The starting design is a 67-residue minibinder, two helices joined by a short loop, set against a putative pre-16S rRNA nuclease from Actinomycetota.

Target: MKSQGRVLGVDLGERRIGLALSDPTRILATPLSIIERADNRDADHAAILSIAREHDVNEIVVGWPRSLSGQDGPAARSVREETESLKAAAGGNMVIEMHDERFSTAIADDRLRAAKSKRKKSDDAAAAVFLQAYLDGAS

Starting design: SLAEMKRRIADALKAIYFVLVKKIANGEASDEEIALFNIIQPILLAYYESEGRKRARRERTGEGEDQ

Backbone model:
């Protein structure tokens, strides 16, 4: 019943995986790091799980970019499929959930920001945004 | 109380932190906003790490006092 321990937020991008980490009380999400994708998903998933173990993470939350219509496009289907592979790599020893981003603050802000950005986007900060939304909703 | 004042300050800093992390994520943060983020983040981390230790101590003490 009690949520104890850190949550790792995972943004499964095409070229990079953004990671964010919660504090032990699950109140604050912070950017953690970025994994550059290997040509091998098994290596990517091992890296995610190694980082989760290093930080005593007991729950992984994967961002799920569903469309506002509720019909999943290619990106949402790809994330679901990769998440199942990550679950298999974890062997059932890690709680792994997907977080629906359709109505989160991160989704709304992305639409407004895409036309204005002049700086390099930060994948680990993006992971922190959706992880924070997850933590706020779970409280 | 001092504890309540700390909590209110942390809440205010967290609100600012969340605005800043969104800007950083989308490449919209100014140099000044990034500097502010770097100042606020360790303060919030220290506060919430400390709150986690206090919560763990209360849970152990509460279990010993159930009798």
């Amino acid at each position: 019943m009690k949520s104890q321990g850190r949550v790792l937020g995972v943004d499964l991008g095409e070229r990079r995986i953004g990671l964010a980490l919660s504090d032990p009380t699950r109140i604050l999400a912070t950017p953690l790091s970025i994994i550059e994708r290997a040509d091998n998903r098994d290596a990517d998933h091992a890296a995610i799980l190694s980082i989760a173990r290093e930080h005593d993470v007991n729950e992984i939350v994967v961002g799920w970019p569903r469309s506002l219509s509720g019909q999943d496009g290619p990106a949402a289907r790809s994330v679901r499929e990769e998440t199942e592979s990550l679950k298999a790599a974890a062997g059932g020893n890690m709680v792994i959930e997907m977080h629906d981003e359709r109505f989160s603050t991160a989704i709304a802000d992305d639409r407004l920001r895409a036309a204005k950005s002049k700086r390099k986007k930060s994948d680990d900060a993006a992971a922190a945004v959706f992880l924070q939304a997850y933590l706020d909703g779970a409280s | 109380s001092l504890a309540e004042m700390k909590r209110r300050i942390a809440d205010a800093l967290k609100a600012i932190y969340f605005v800043l992390v969104k800007k950083i994520a989308n490449g919209e943060a100014s140099d000044e906003e990034i500097a502010l983020f770097n100042i606020i983040q360790p303060i919030l981390l220290a506060y919430y790490e400390s709150e986690g230790r206090k919560r763990a101590r209360r849970e152990r003490t509460g279990e010993g006092e159930d009798q």

All structures and binding changes here are computed by a model, not measured.

The binder's first helix lies across target Ile27 to Pro31 and the target helix bearing Ala125, Val129 and Asp136. Its loop reaches target Arg119, and its second helix runs back past target Thr30 toward Arg6 and Gln4. Each trial modifies the working design, the best so far.

Trial 1: What does I34E/L44I/G52Q do? Binder Leu44 rests on target Leu28, while binder Ile34 and Gly52 graze target Arg119 and Thr25, respectively.

Prediction: The modelled interaction hardly changes, and the substitutions are dropped. Glu34 has no lasting partner, Ile44 still meets target Leu28, and Gln52 settles against target Thr25. Gains and losses elsewhere may cancel out.

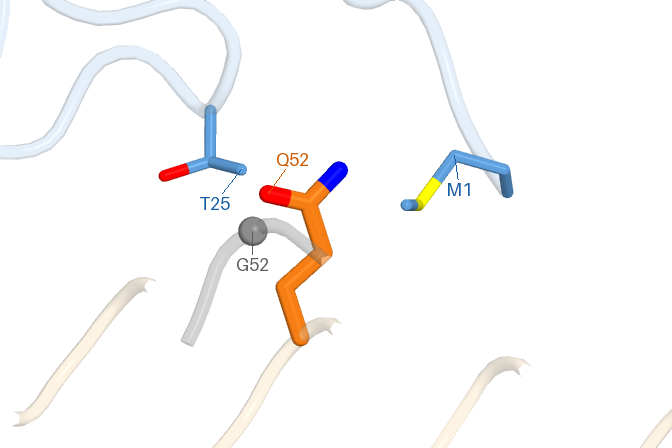
G52Q near target Met1 and Thr25, with the old side chain gray, the new one orange and target residues blue. In every panel, a dashed line is a polar contact in that particular model; a bond that most other predictions lack is treated as absent in the text.

Trial 2: How does K22R/A29L/L45K fare? Binder Lys22 and Leu45 touch target Val129 and Thr30, and binder Ala29 hydrogen-bonds through its backbone to target Arg119.

Prediction: The modelled interaction gets weaker, so the working design stands. Those contacts persist and Arg22 adds target Ala106, but hydrogen bonds to target Ser122 and Gln4 disappear. These losses, or a charge beside target Thr30, could be responsible.

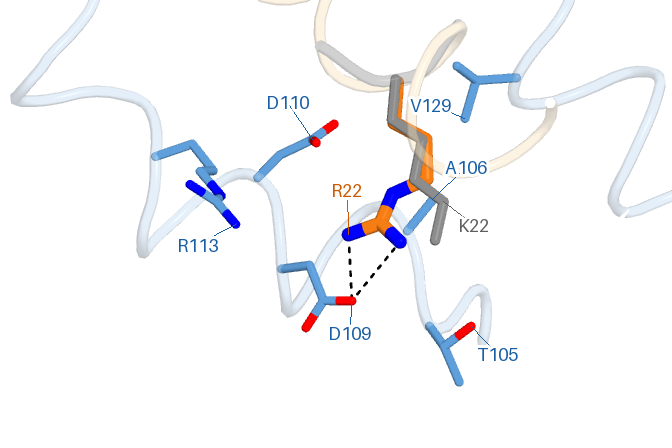
K22R with target Ala106, Asp109, Asp110, Arg113 and Val129.

Trial 3: Binder Arg55 leans on target Thr25. What follows from R55Q?

Prediction: The modelled interaction stays level, and Arg55 is retained. Gln55 only brushes target Gln4 and Thr25, and binder Glu59 loses its hydrogen bond to that glutamine, suggesting that these contacts contribute little.

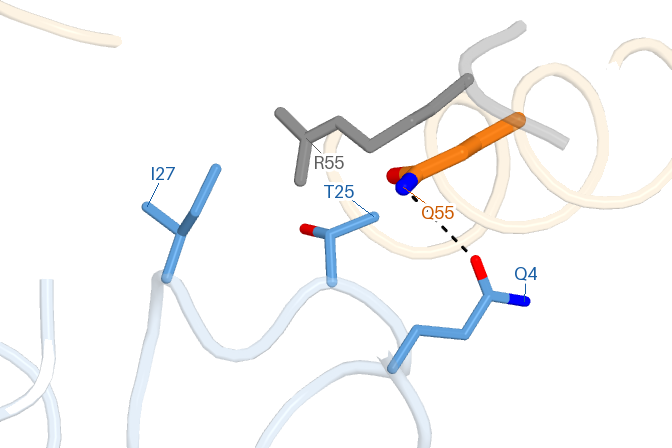
R55Q beside target Gln4, Thr25 and Ile27.

Trial 4: Binder Tyr17, in the first helix, lies against target Leu28 and hydrogen-bonds to the backbone of target Ala29. What does Y17F do?

Prediction: The modelled interaction gets much stronger, and Y17F enters the working design. Phe17 gives up the hydrogen bond but contacts target Leu28 and Thr30. Burying a hydroxyl costs its bonds to water, so a plain ring probably suits this spot better. The gain comes despite a lost salt bridge between binder Glu28 and target Arg113.

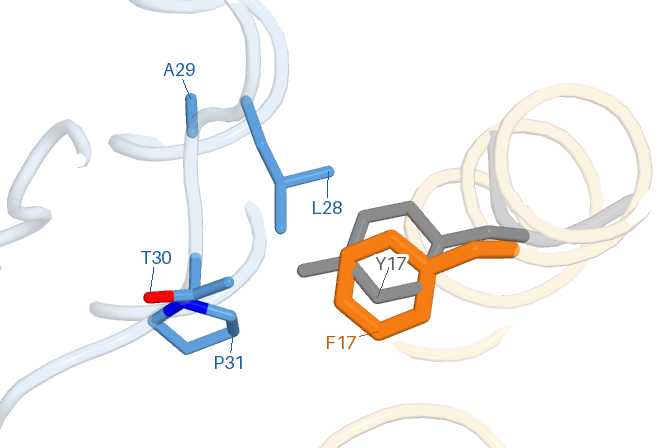
Y17F with target Leu28, Ala29, Thr30 and Pro31.

Trial 5: What comes of S30A/L45R/Y48N? Binder Ser30 skims target Arg119, binder Leu45 meets target Thr30, and binder Tyr48 covers target Asp23, Ile27 and Leu28.

Prediction: A much weaker modelled interaction results, and the set is discarded. The variant cannot be placed reliably, so its contacts are unknown. Removing an aromatic ring and adding charge to a packing position are both plausible causes.

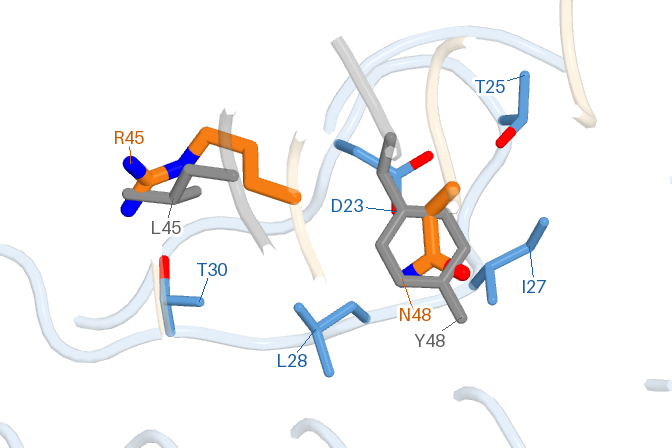
Y48N and L45R with target Asp23, Ile27, Leu28 and Thr30.

Trial 6: Binder Val21 and Ile24 both sit against target Ala125, and binder Leu45 against target Thr30. How does V21L/I24L/L45I fare?

Prediction: The modelled interaction gets stronger, and all three substitutions are carried forward. Leu21 reaches target Pro31, Ala125, Ala128 and Val129. Leu24 takes over from binder Ala25 a backbone hydrogen bond to target Ser122, and Ile45 stays on target Thr30. Leucine may fill the nonpolar patch better than the shorter valine, though no substitution is tested alone.

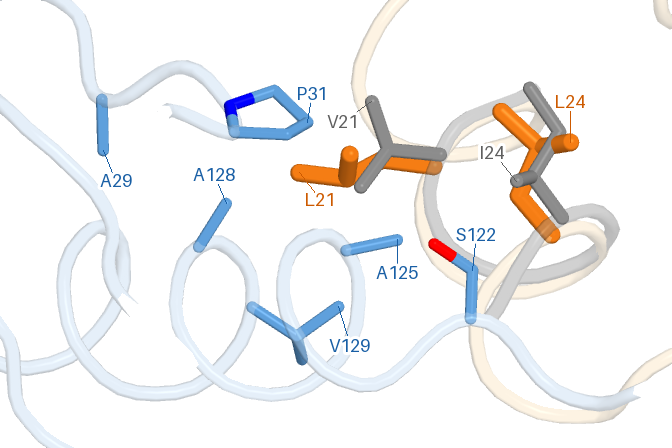
V21L and I24L with target Pro31, Ser122, Ala125, Ala128 and Val129.

Trial 7: Binder Asp11, in the first helix, has no persistent target contact. What does D11E do?

Prediction: Little happens to the modelled interaction, and Asp11 stays. Glu11 finds no partner either, which probably explains the result.

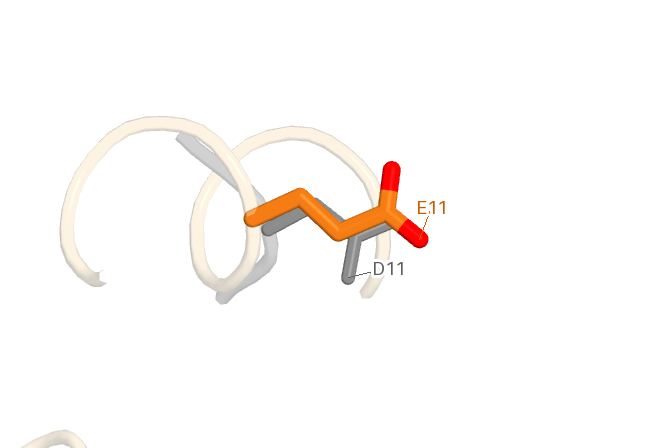
D11E, with no target residue near enough to draw.

Trial 8: What follows from F18W/L44M/I45V? Binder Phe18 contacts target Val129 and Gln132, while binder Leu44 and Ile45 rest on target Leu28 and Thr30.

Prediction: The modelled interaction becomes far weaker, and nothing is kept. Trp18 and Met44 retain the old partners, but Val45 only grazes target Leu28 and Thr30. Looser packing there, or a poor fit of either other side chain, may be the cause.

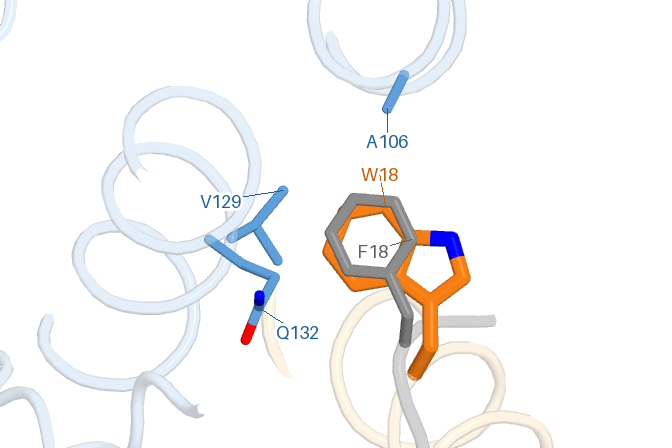
F18W with target Ala106, Val129 and Gln132.

Trial 9: Binder Glu59, late in the second helix, hydrogen-bonds to target Gln4. What is the effect of E59A?

Prediction: The modelled interaction is about the same, leaving the working design unchanged. Ala59 makes no lasting contact, so the bond seems dispensable, perhaps because water can replace it.

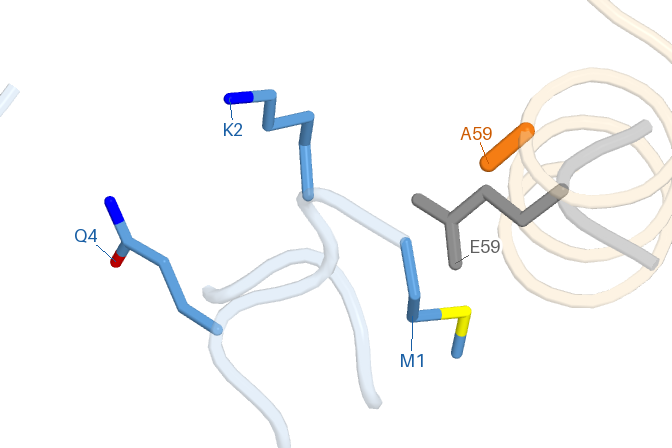
E59A near target Met1, Lys2 and Gln4.

Trial 10: Binder Lys14 lies along target Ile27 and Leu28 and forms a salt bridge with target Asp136. How does K14W fare?

Prediction: This substitution makes the modelled interaction much weaker and is dropped. Trp14 touches target Leu28 and Gln132 but loses target Ile27 and the salt bridge. Lysine likely suits this site because it offers both a slim hydrocarbon stem and a positive tip.

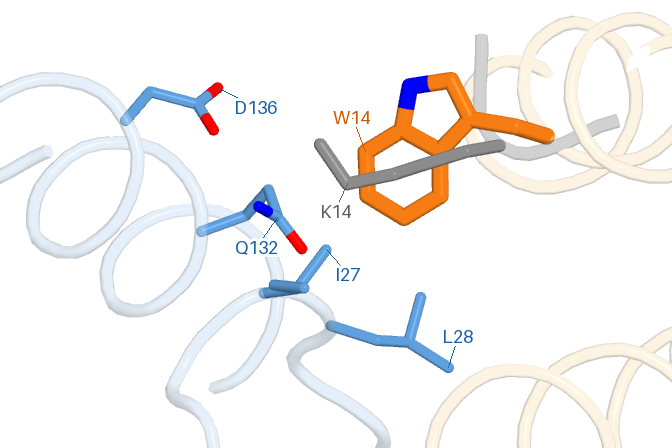
K14W with target Ile27, Leu28, Gln132 and Asp136.

Trial 11: Binder Arg55 still rests on target Thr25. What does R55Q do in the current working design?

Prediction: Again the modelled interaction barely shifts, and Arg55 remains. Gln55 keeps only a glancing contact with target Thr25, further evidence that close packing here matters little.

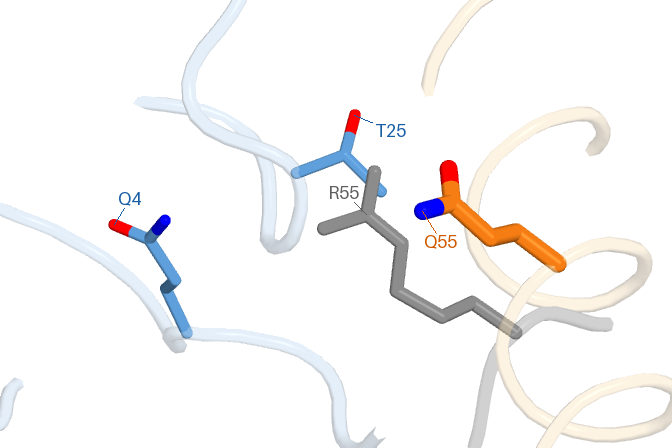
R55Q beside target Gln4 and Thr25.

Trial 12: Binder Lys22, in the first helix, contacts target Val129. What comes of K22Q?

Prediction: The modelled interaction holds steady, and K22Q is not adopted. Gln22 still meets target Val129, so the positive charge appears unnecessary. Contacts elsewhere with target Ser117 and Thr25 lapse without evident cost.

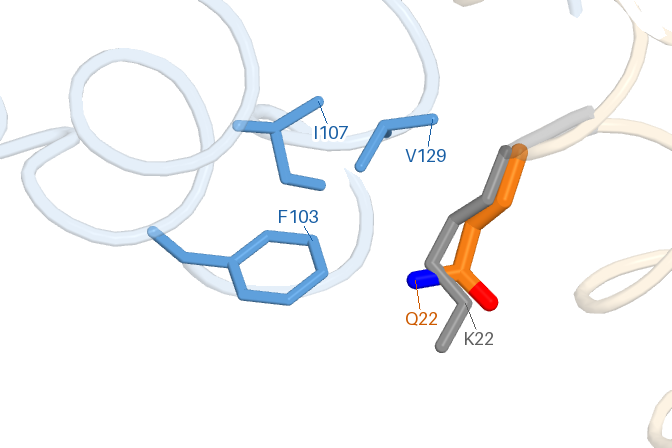
K22Q with target Phe103, Ile107 and Val129.

Trial 13: What does F37D/L44Y/Y48A do? In the second helix, binder Phe37 meets target Pro31, binder Leu44 meets target Leu28, and binder Tyr48 spans target Asp23, Ile27 and Leu28.

Prediction: The modelled interaction gets far weaker, and the working design stands. No trustworthy arrangement of the complex emerges. Losing two rings may strip away needed nonpolar packing, although crowding by Tyr44 could also contribute.

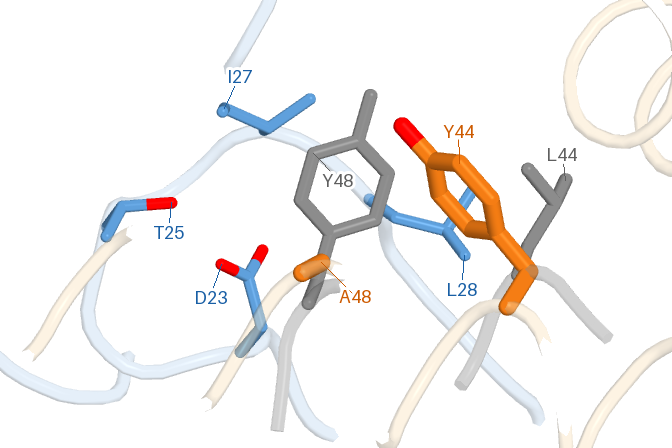
Y48A and L44Y with target Asp23, Thr25, Ile27 and Leu28.

Trial 14: Binder Glu49 forms a salt bridge with target Arg6 and touches target Pro24. What follows from E49D?

Prediction: There is no clear change in the modelled interaction, so Glu49 stays. Asp49 keeps the bridge but leaves the proline, while binder Arg55 gains a hydrogen bond to target Gln4. Either acid seems adequate.

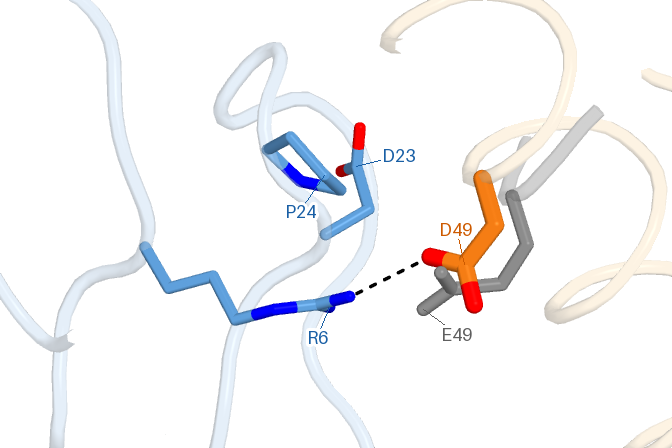
E49D with target Arg6, Asp23 and Pro24.

Trial 15: How does L21F/N26D/I45N fare? Binder Leu21 nestles among target Pro31, Ala125, Ala128 and Val129, binder Asn26 brushes target Ser117 and Lys121, and binder Ile45 contacts target Thr30.

Prediction: The modelled interaction turns much weaker, and the set is dropped. The binder's placement is too uncertain to assign contacts. Phe21 may be too bulky, or Asn45 too polar, and Asp26 cannot be ruled out.

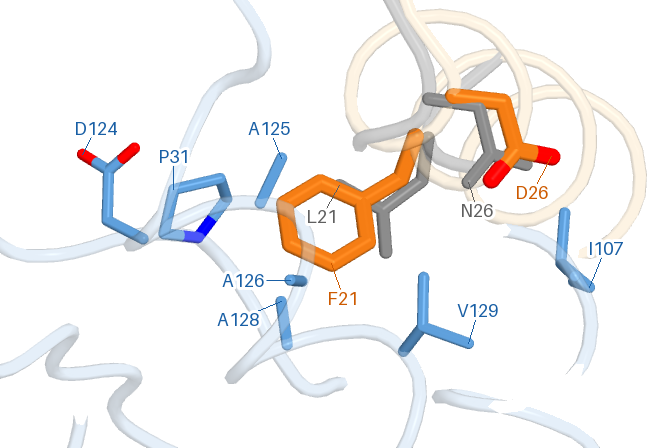
L21F and N26D laid onto the working design's pose, with target Pro31, Ala125, Ala128 and Val129.

Trial 16: What is the effect of K22W/L44M/E49Q? Binder Lys22 and Leu44 touch target Val129 and Leu28, and binder Glu49 pairs with target Arg6 while resting on target Pro24.

Prediction: A far weaker modelled interaction rules out this set. Trp22 contacts target Arg111 instead of Val129, Met44 stays on target Leu28, and Gln49 loses the salt bridge. Binder Lys14 also slips off target Leu28. The added bulk or missing charge may be responsible, but Met44 also appears in trial 8.

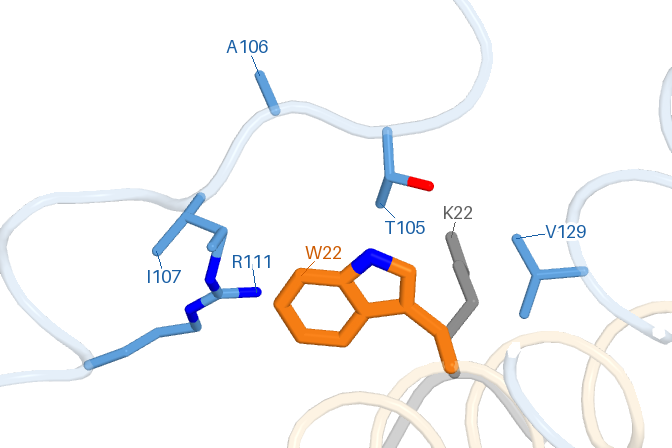
K22W with target Ala106, Ile107, Arg111 and Val129.

The best design overall carries Y17F/V21L/I24L/L45I, and its modelled interaction is much stronger than the starting design's.

Final design: SLAEMKRRIADALKAIFFVLLKKLANGEASDEEIALFNIIQPILIAYYESEGRKRARRERTGEGEDQ

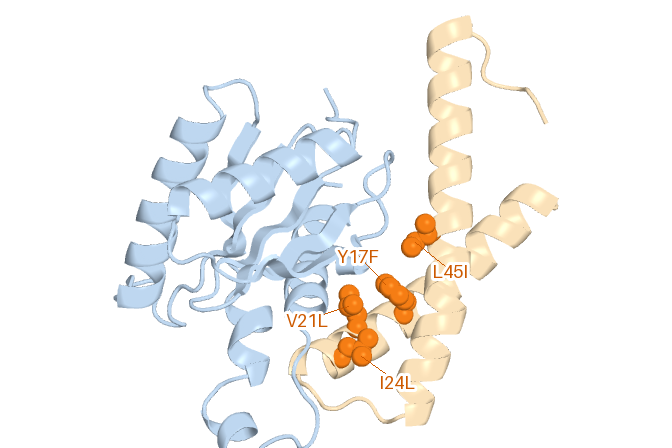
The whole final complex, target pale blue and binder pale orange, with side chains that differ from the start as orange spheres.

Against this target, the predictions favor a nonpolar core flanked by salt bridges. On the binder's first helix, the clearest preferences are phenylalanine over tyrosine at 17, against target Leu28 and Thr30, and lysine over tryptophan at 14, beside target Asp136. Binder Leu21, Leu24 and Ile45 are favored as a group, with Leu21 spanning target Pro31 and the neighboring helix.

Combined trials more tentatively support keeping binder Phe18, Phe37 and Tyr48, a branched nonpolar residue at 44, and an acid at 49 facing target Arg6. They argue against large rings at binder positions 21 and 22, and against charged, polar or smaller side chains at 45. Binder positions 11, 55 and 59 tolerate the substitutions tried, with no predicted gain.